# Shaping a nanobody against a DUF5915 domain

The target is a DUF5915 domain-containing protein from Actinomycetes: MPHPFDVVRVVQNARREAGLDVSDRIALTIAVPEGISATIETHNAYIAHETLAKSIAVKDSLGDGYTGTVGDGHEIRVSVTKVD

The starting nanobody, numbered sequentially along the chain, is: QVQLQESGGGLVQAGGSLRLSCAASGRTVSNYNMGWFRQAPGKEREFVAAIDSSGSTTKYVDSVKGRFTISRDNSKNTVYLEMNSLKPEDTAVYYCGAFLGFSSYLGDEKAYAYWGQGTQVTVSS

Predicted structure:
């Protein structure tokens, strides 16, 4: 199971790729295999805090977004959207 | 994916009571913040009540304070809205929503990631 720290790193890279300021708050969507969604749900407060996410949506798939790897090479896809 | 299904709506006379249920399936919602919103014909959907994952923080729109109570039963993966002293102005389709995130966003419709199909509540005068 991937560590929530790995998820934070992927999201931080996605923020940088999207050109966001370090203090921008986001709406975060994460597409993951079913086995990984439990990690995100359990650790949602930590992930939200470390990535400045107002909210986190967990999906089975995303059509577009930033792809990163967590754990033992599992791919996840994230979409970050700047919010007020 | 979290799937939400509302039930318990119907026709009730002014001053009456209804209890809405929002049953979750697909995944447990014990880590989710849960909320109720409503939409009257010709109006934007508005916040009604919400409860955080632990059940310790609740939020209500002013017009329902003292009349509506939100609660959750994690053993049944279900959230409830007890509506008392109903008024014709409460007539609307009621939607259940869920999100992961900070409880400071309990009343923010845009934070909610999952939605039910809605249940009609009609309060006759």
């Amino acid at each position: 199971m991937p560590h929530p720290f790995d998820v934070v790193r992927v999201v931080q890279n996605a923020r940088r790729e999207a050109g966001l300021d370090v203090s921008d708050r986001i709406a975060l969507t994460i597409a993951v295999p079913e086995g990984i969604s439990a990690t995100i749900e359990t650790h949602n407060a930590y992930i939200a805090h470390e990535t400045l996410a107002k909210s986190i949506a967990v999906k089975d798939s995303l059509g577009d977004g930033y792809t990163g790897t967590v754990g033992d090479g599992h791919e996840i896809r994230v979409s970050v959207t700047k919010v007020d | 994916q979290v799937q939400l299904q509302e039930s318990g709506g119907g026709l009730v006379q002014a001053g009456g009571s209804l209890r809405l249920s929002c049953a979750a399936s697909g995944r447990t919602v014990s880590n989710y913040n849960m909320g109720w919103f409503r939409q009257a014909p010709g109006k934007e959907r508005e916040f009604v009540a919400a409860i955080d994952s632990s059940g310790s923080t609740t939020k209500y729109v002013d017009s329902v304070k003292g009349r509506f109570t939100i609660s959750r039963d994690n053993s049944k993966n279900t959230v409830y809205l007890e509506m008392n002293s109903l008024k014709p102005e409460d007539t609307a389709v009621y939607y259940c929503g869920a999100f992961l995130g900070f409880s400071s966003y309990l009343g923010d419709e845009k934070a909610y990631a999952y939605w039910g199909q809605g249940t009609q509540v009609t309060v006759s005068s």

Every structure and outcome here comes from computation, with nothing measured in an assay.

## CDR3 and the target's helix and strand

Round 1 changes the binder's Leu100 to Thr and Phe102 to Leu, which produces much weaker predicted binding. In the parent sequence, the best design so far, Leu100 rests against target Glu41, Asn44 and Ile56, while Phe102 covers target Ala48 and His49. The variant has no reliable pose, perhaps because small, polar threonine cannot fill leucine's place.

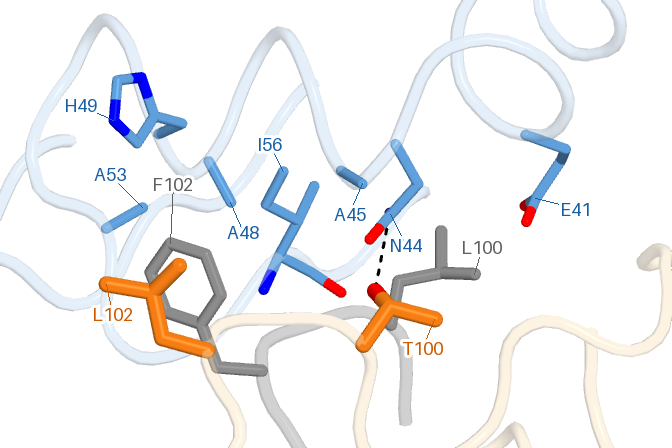
Leu100 to Thr and Phe102 to Leu near target Glu41, Ala48 and Ile56, with old side chains gray, new ones orange and target residues blue. The close-ups each come from a single predicted structure, whose polar contacts are dashed; the discussion ignores those that don't recur across predictions.

In round 2, Asn31 to Asp with Leu100 to Val greatly destabilizes the modelled complex. Asn31, in CDR1, touches target Glu41, so aspartate could bring like charges together, while valine shortens the packing side chain at position 100.

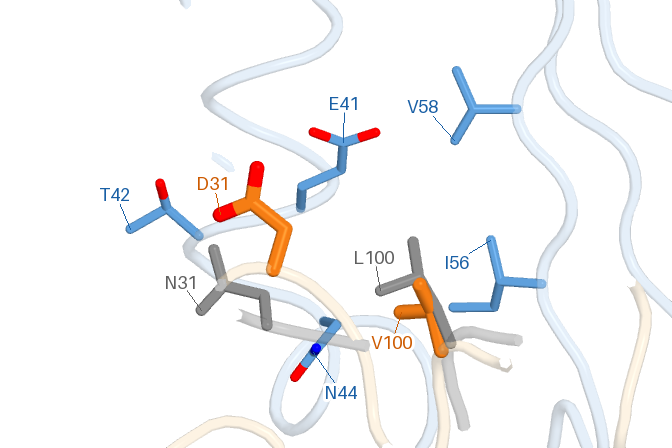
Leu100 to Val and Asn31 to Asp near target Glu41, Asn44 and Ile56.

Should round 3's Phe99 to Leu and Gly101 to Tyr be adopted, the target is expected to be held far more weakly. Both original residues only graze target Lys54 and Ser55. Glycine may matter nonetheless, since it fits tight spaces and allows unusual backbone angles.

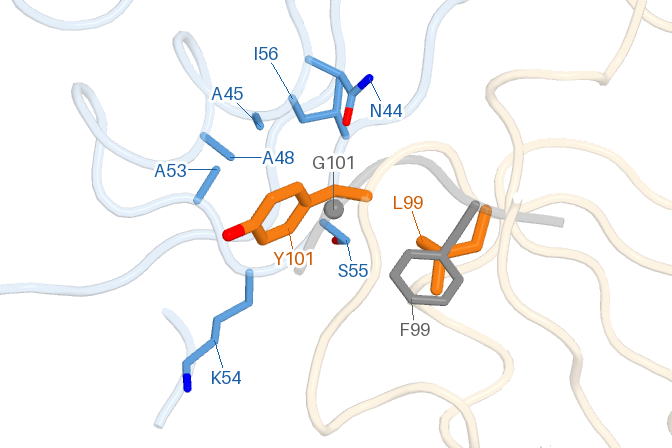
Gly101 to Tyr and Phe99 to Leu near target Asn44, Lys54 and Ser55.

Round 4 pairs Phe99 to His with Asp108 to Glu and produces much weaker computed binding. Asp108 forms a salt bridge with target Lys54. Glutamate keeps the charge, so its extra length or the more polar ring at position 99 may be responsible.

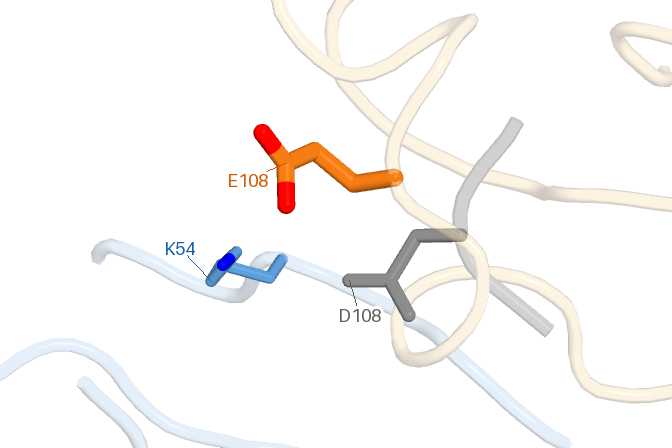
Asp108 to Glu beside target Lys54.

Round 5, Leu100 to Ile with Tyr114 to Trp, strongly destabilizes the predicted complex. Leu100 pairs its backbone with target Ile56, and Tyr114 hydrogen bonds to the backbone of target Val58. Earlier side-chain branching or a larger ring could disturb the fit along this stretch.

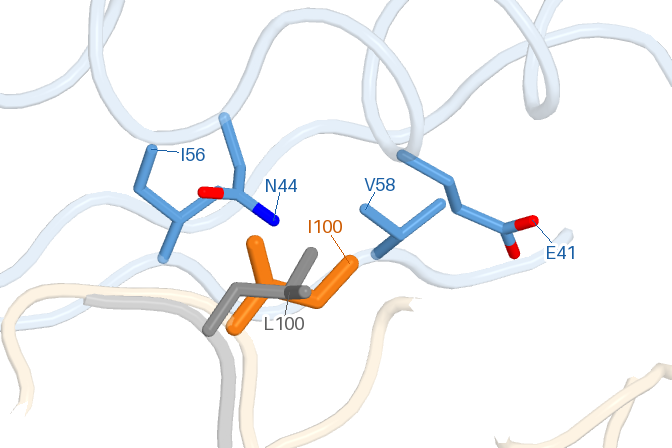
Leu100 to Ile among target Glu41, Asn44, Ile56 and Val58.

With Gly101 to Leu and Ala113 to Gln in round 6, the predicted hold on the target is far weaker. Ala113 sits against target Ala57, and Gly101 skims target Asn44. Both substitutions add bulk, so crowding is plausible, though there is no dependable pose to show it.

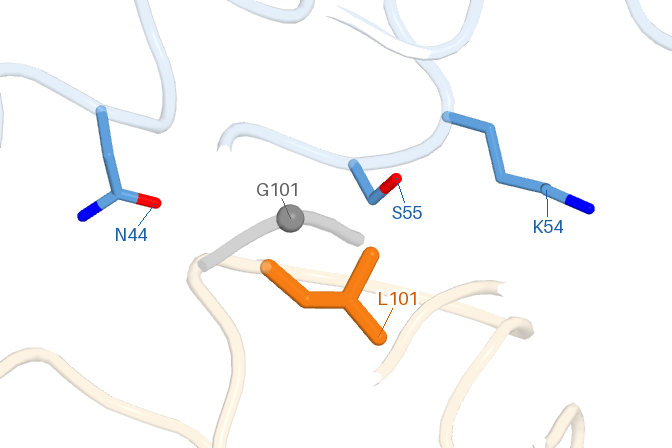
Gly101 to Leu, laid onto the parent pose, near target Asn44, Lys54 and Ser55.

## The flanks around target Glu41 and Lys54

In round 7, Arg27 to Leu with Tyr114 to Phe produces weaker predicted binding. Arg27 makes a salt bridge to target Glu41 and a hydrogen bond to target Ser37, neither of which a leucine side chain can supply. Phenylalanine also lacks tyrosine's hydroxyl. The starting design is still the parent sequence.

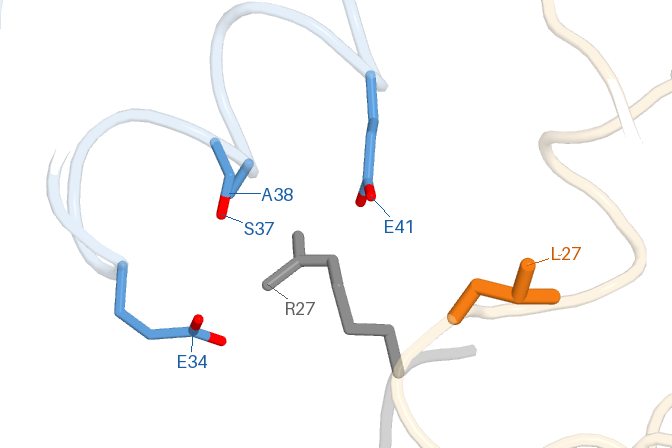
Arg27 to Leu, laid onto the parent pose, near target Ser37 and Glu41.

Round 8 combines Tyr105 to Asn with Tyr114 to Phe and stabilizes the modelled complex. Asn105 still leans on target Lys54, while Phe114 gives up the hydrogen bond to target Val58. Elsewhere, the binder's Gly101 gains a backbone hydrogen bond to target Asn44, and its Gln1 reaches target Lys59 and Asp60.

Both substitutions enter the parent sequence, and neither can take sole credit. Since Phe114 is tolerated here, losing Arg27 looks like the likelier problem in round 7.

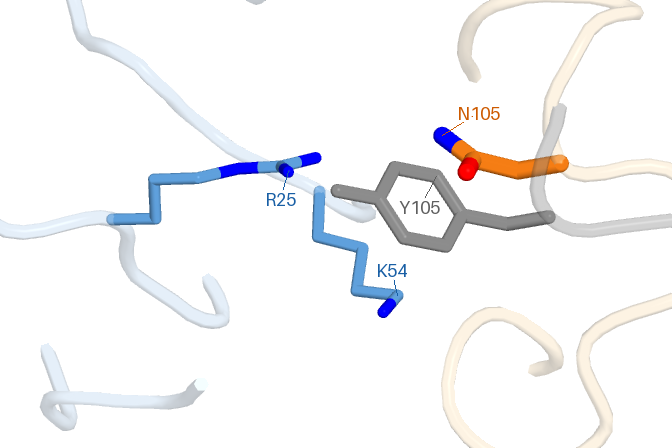
Tyr105 to Asn near target Arg25 and Lys54.

Should round 9's Phe102 to Val and Asp108 to Gly be adopted, the target is predicted to be held more weakly. Val102 leaves target Ala48 and His49 for packing and a backbone hydrogen bond with target Lys54. That apparently cannot offset the loss of Asp108's salt bridge and the new Gln1 and Gly101 contacts.

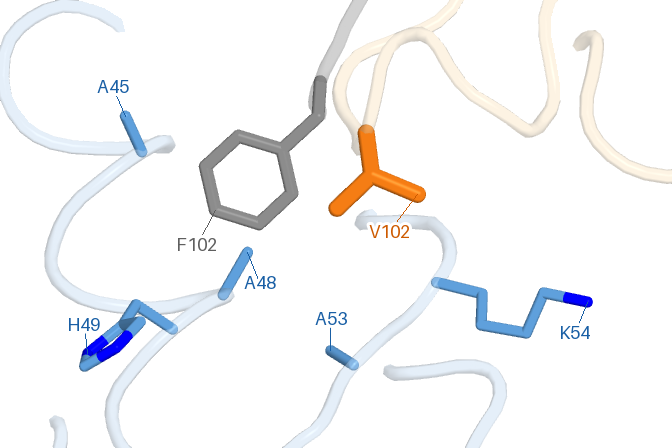
Phe102 to Val near target Ala48, His49 and Lys54.

Round 10, Arg27 to Lys with Asn31 to Tyr, produces far weaker computed binding. Both original residues touch target Glu41. Lysine keeps the charge but lacks arginine's forked hydrogen-bonding group, and tyrosine may crowd the helix. Without a trustworthy pose, both explanations stay open.

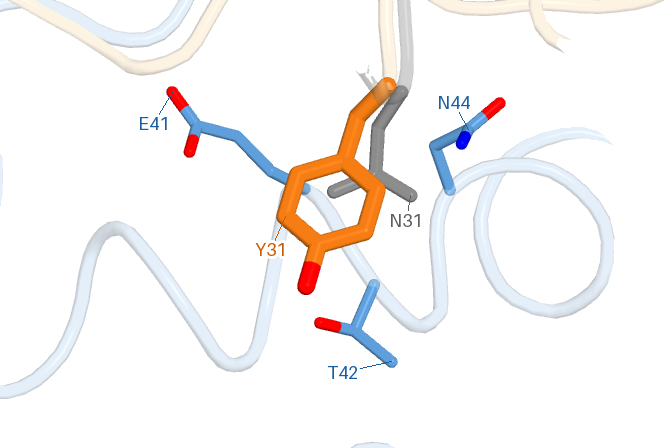
Asn31 to Tyr, laid onto the parent pose, near target Glu41, Thr42 and Asn44.

In round 11, Tyr32 to Val with Leu100 to Arg destabilizes the predicted complex. Val32 loses tyrosine's hydrogen bond to target Glu41, while Arg100 forms salt bridges with target Glu41 and Asp60. The binder shifts, and its Phe102 takes over the backbone pairing with target Ile56. New salt bridges, it seems, need not repay the contacts they displace.

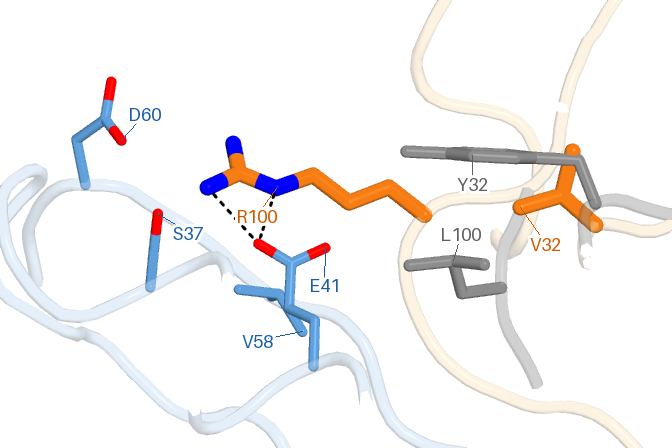
Leu100 to Arg and Tyr32 to Val near target Glu41 and Asp60, with the old binder laid onto the new pose.

## The binder's loops along target Glu41 to Ile56

With round 12's Leu100 to Ile and Ala111 to His, the expected hold on the target is far weaker. Ala111 only brushes target Ser55, where histidine may not fit. Isoleucine also features in round 5, which suggests that shape matters at position 100 as well as hydrophobicity.

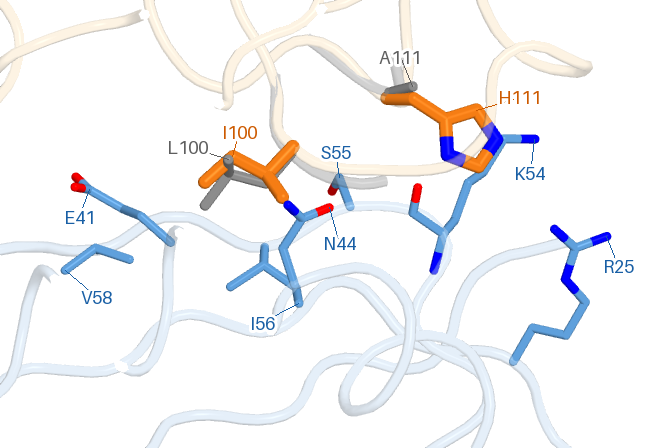
Leu100 to Ile and Ala111 to His, laid onto the parent pose, near target Glu41, Ser55 and Ile56.

Round 13 makes Phe102 to Leu and Asn105 to Gly, producing tighter predicted binding. Leu102 keeps target Ala48, leaves His49 and settles against the target's Leu52, Ala53 and Lys54 loop, pairing backbones with the last two. Gly105 hardly meets target Lys54, and Asn31 gains a backbone hydrogen bond to target Asn44. The Gln1 contacts go, as does Leu100's packing against target Ile56.

Both substitutions join the parent sequence. Smaller side chains may let CDR3 approach the target loop more closely, and leucine's fit here points to Thr100 as the likelier trouble in round 1.

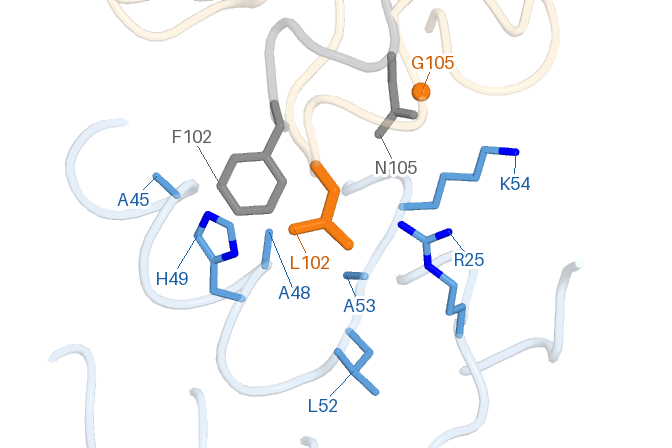
Phe102 to Leu and Asn105 to Gly near target Ala48, Leu52, Ala53 and Lys54.

In round 14, Leu102 to Phe with Asp108 to Asn greatly destabilizes the modelled complex. Neutral asparagine cannot keep the salt bridge to target Lys54, and the restored ring may undo leucine's close fit against the same loop.

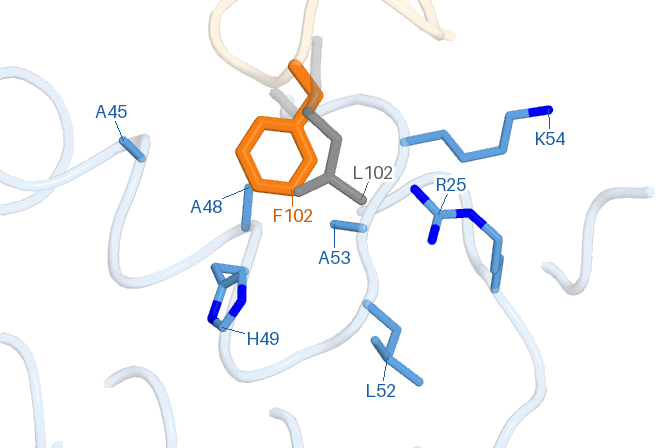
Leu102 to Phe near target Ala48, His49 and Lys54.

Should round 15's Arg27 to Ser and Phe99 to Leu be adopted, the target is expected to be held more weakly. Ser27 offers target Glu41 a hydrogen bond in place of a salt bridge, and Leu102 loses its backbone bond to target Lys54. Leu99 and Leu100 gain packing against target Ser55 and Ile56 respectively, apparently too little to compensate.

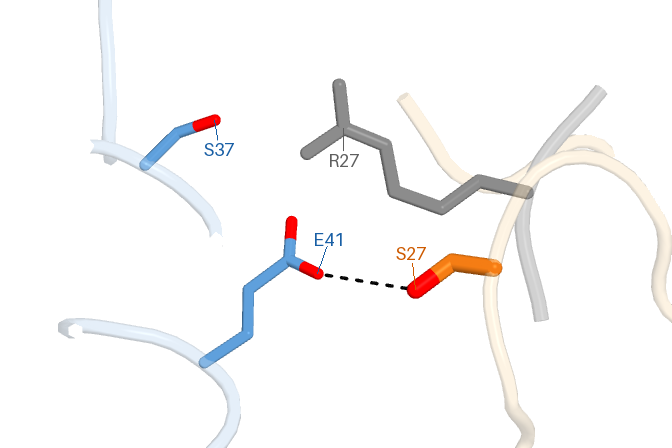
Arg27 to Ser near target Ser37 and Glu41.

Round 16, Asn31 to Asp with Gly101 to His, produces much weaker predicted binding. Both original residues make backbone hydrogen bonds to target Asn44. As in earlier rounds, a negative charge beside target Glu41 or bulk at binder position 101 could be the cause.

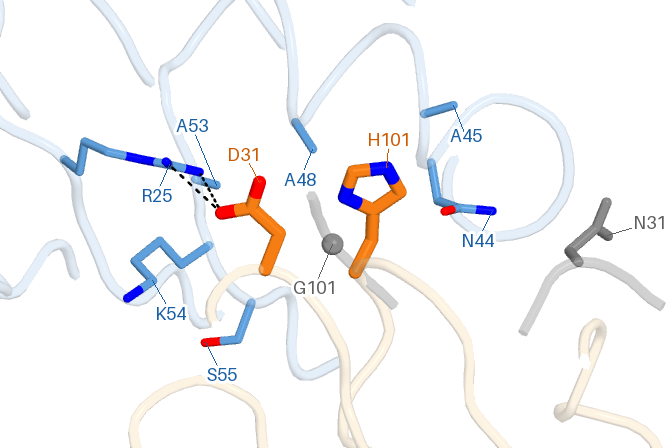
Gly101 to His and Asn31 to Asp near target Asn44, Ala48 and Lys54.

In round 17, Leu102 to Trp with Gly105 to Tyr strongly destabilizes the computed complex. Leu102 nestles against the target loop, and Gly105 lies just beside target Lys54. Large rings might push the paired backbones apart, though the variant's pose is too uncertain to tell.

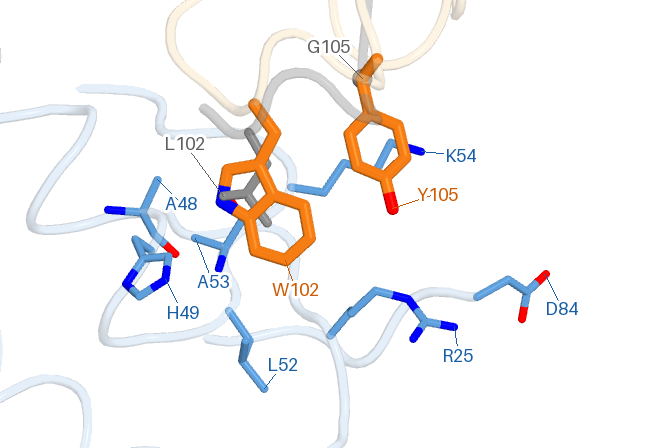
Leu102 to Trp and Gly105 to Tyr near target Arg25, Ala48 and Lys54.

## The whole interface

The best design is that of round 13: QVQLQESGGGLVQAGGSLRLSCAASGRTVSNYNMGWFRQAPGKEREFVAAIDSSGSTTKYVDSVKGRFTISRDNSKNTVYLEMNSLKPEDTAVYYCGAFLGLSSGLGDEKAYAFWGQGTQVTVSS

It carries Phe102 to Leu, Tyr105 to Gly and Tyr114 to Phe. Its predicted binding is far better than the starting design's, and its interface is modelled with moderate confidence.

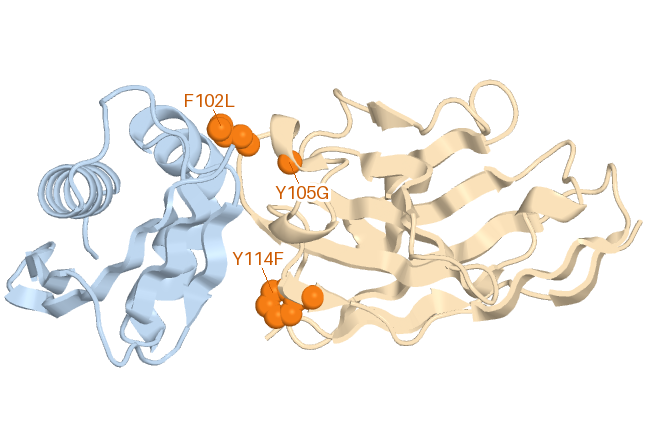
The final complex, with the target pale blue, the binder pale orange and side chains that differ from the start as orange spheres.

The predictions favor a binder that surrounds target Glu41 with CDR1: positively charged Arg27, neutral Asn31 and hydrogen-bonding Tyr32. In CDR3 they favor leucines at 100 and 102, which combine packing with backbone bonds to target Ile56, Ala53 and Lys54, on either side of a glycine that bonds to target Asn44. Binder Ser104 adds a hydrogen bond to target Arg25, and negatively charged Asp108 pairs with target Lys54. Glycine at 105 and phenylalanine at 114 suit this arrangement while making little contact.

They disfavor an acid at binder position 31, bulk at 101, β-branched residues at 100, large rings at 102 and 105, and loss of charge at 27 or 108. Because every substitution is tested alongside another, these single-position preferences remain inferences.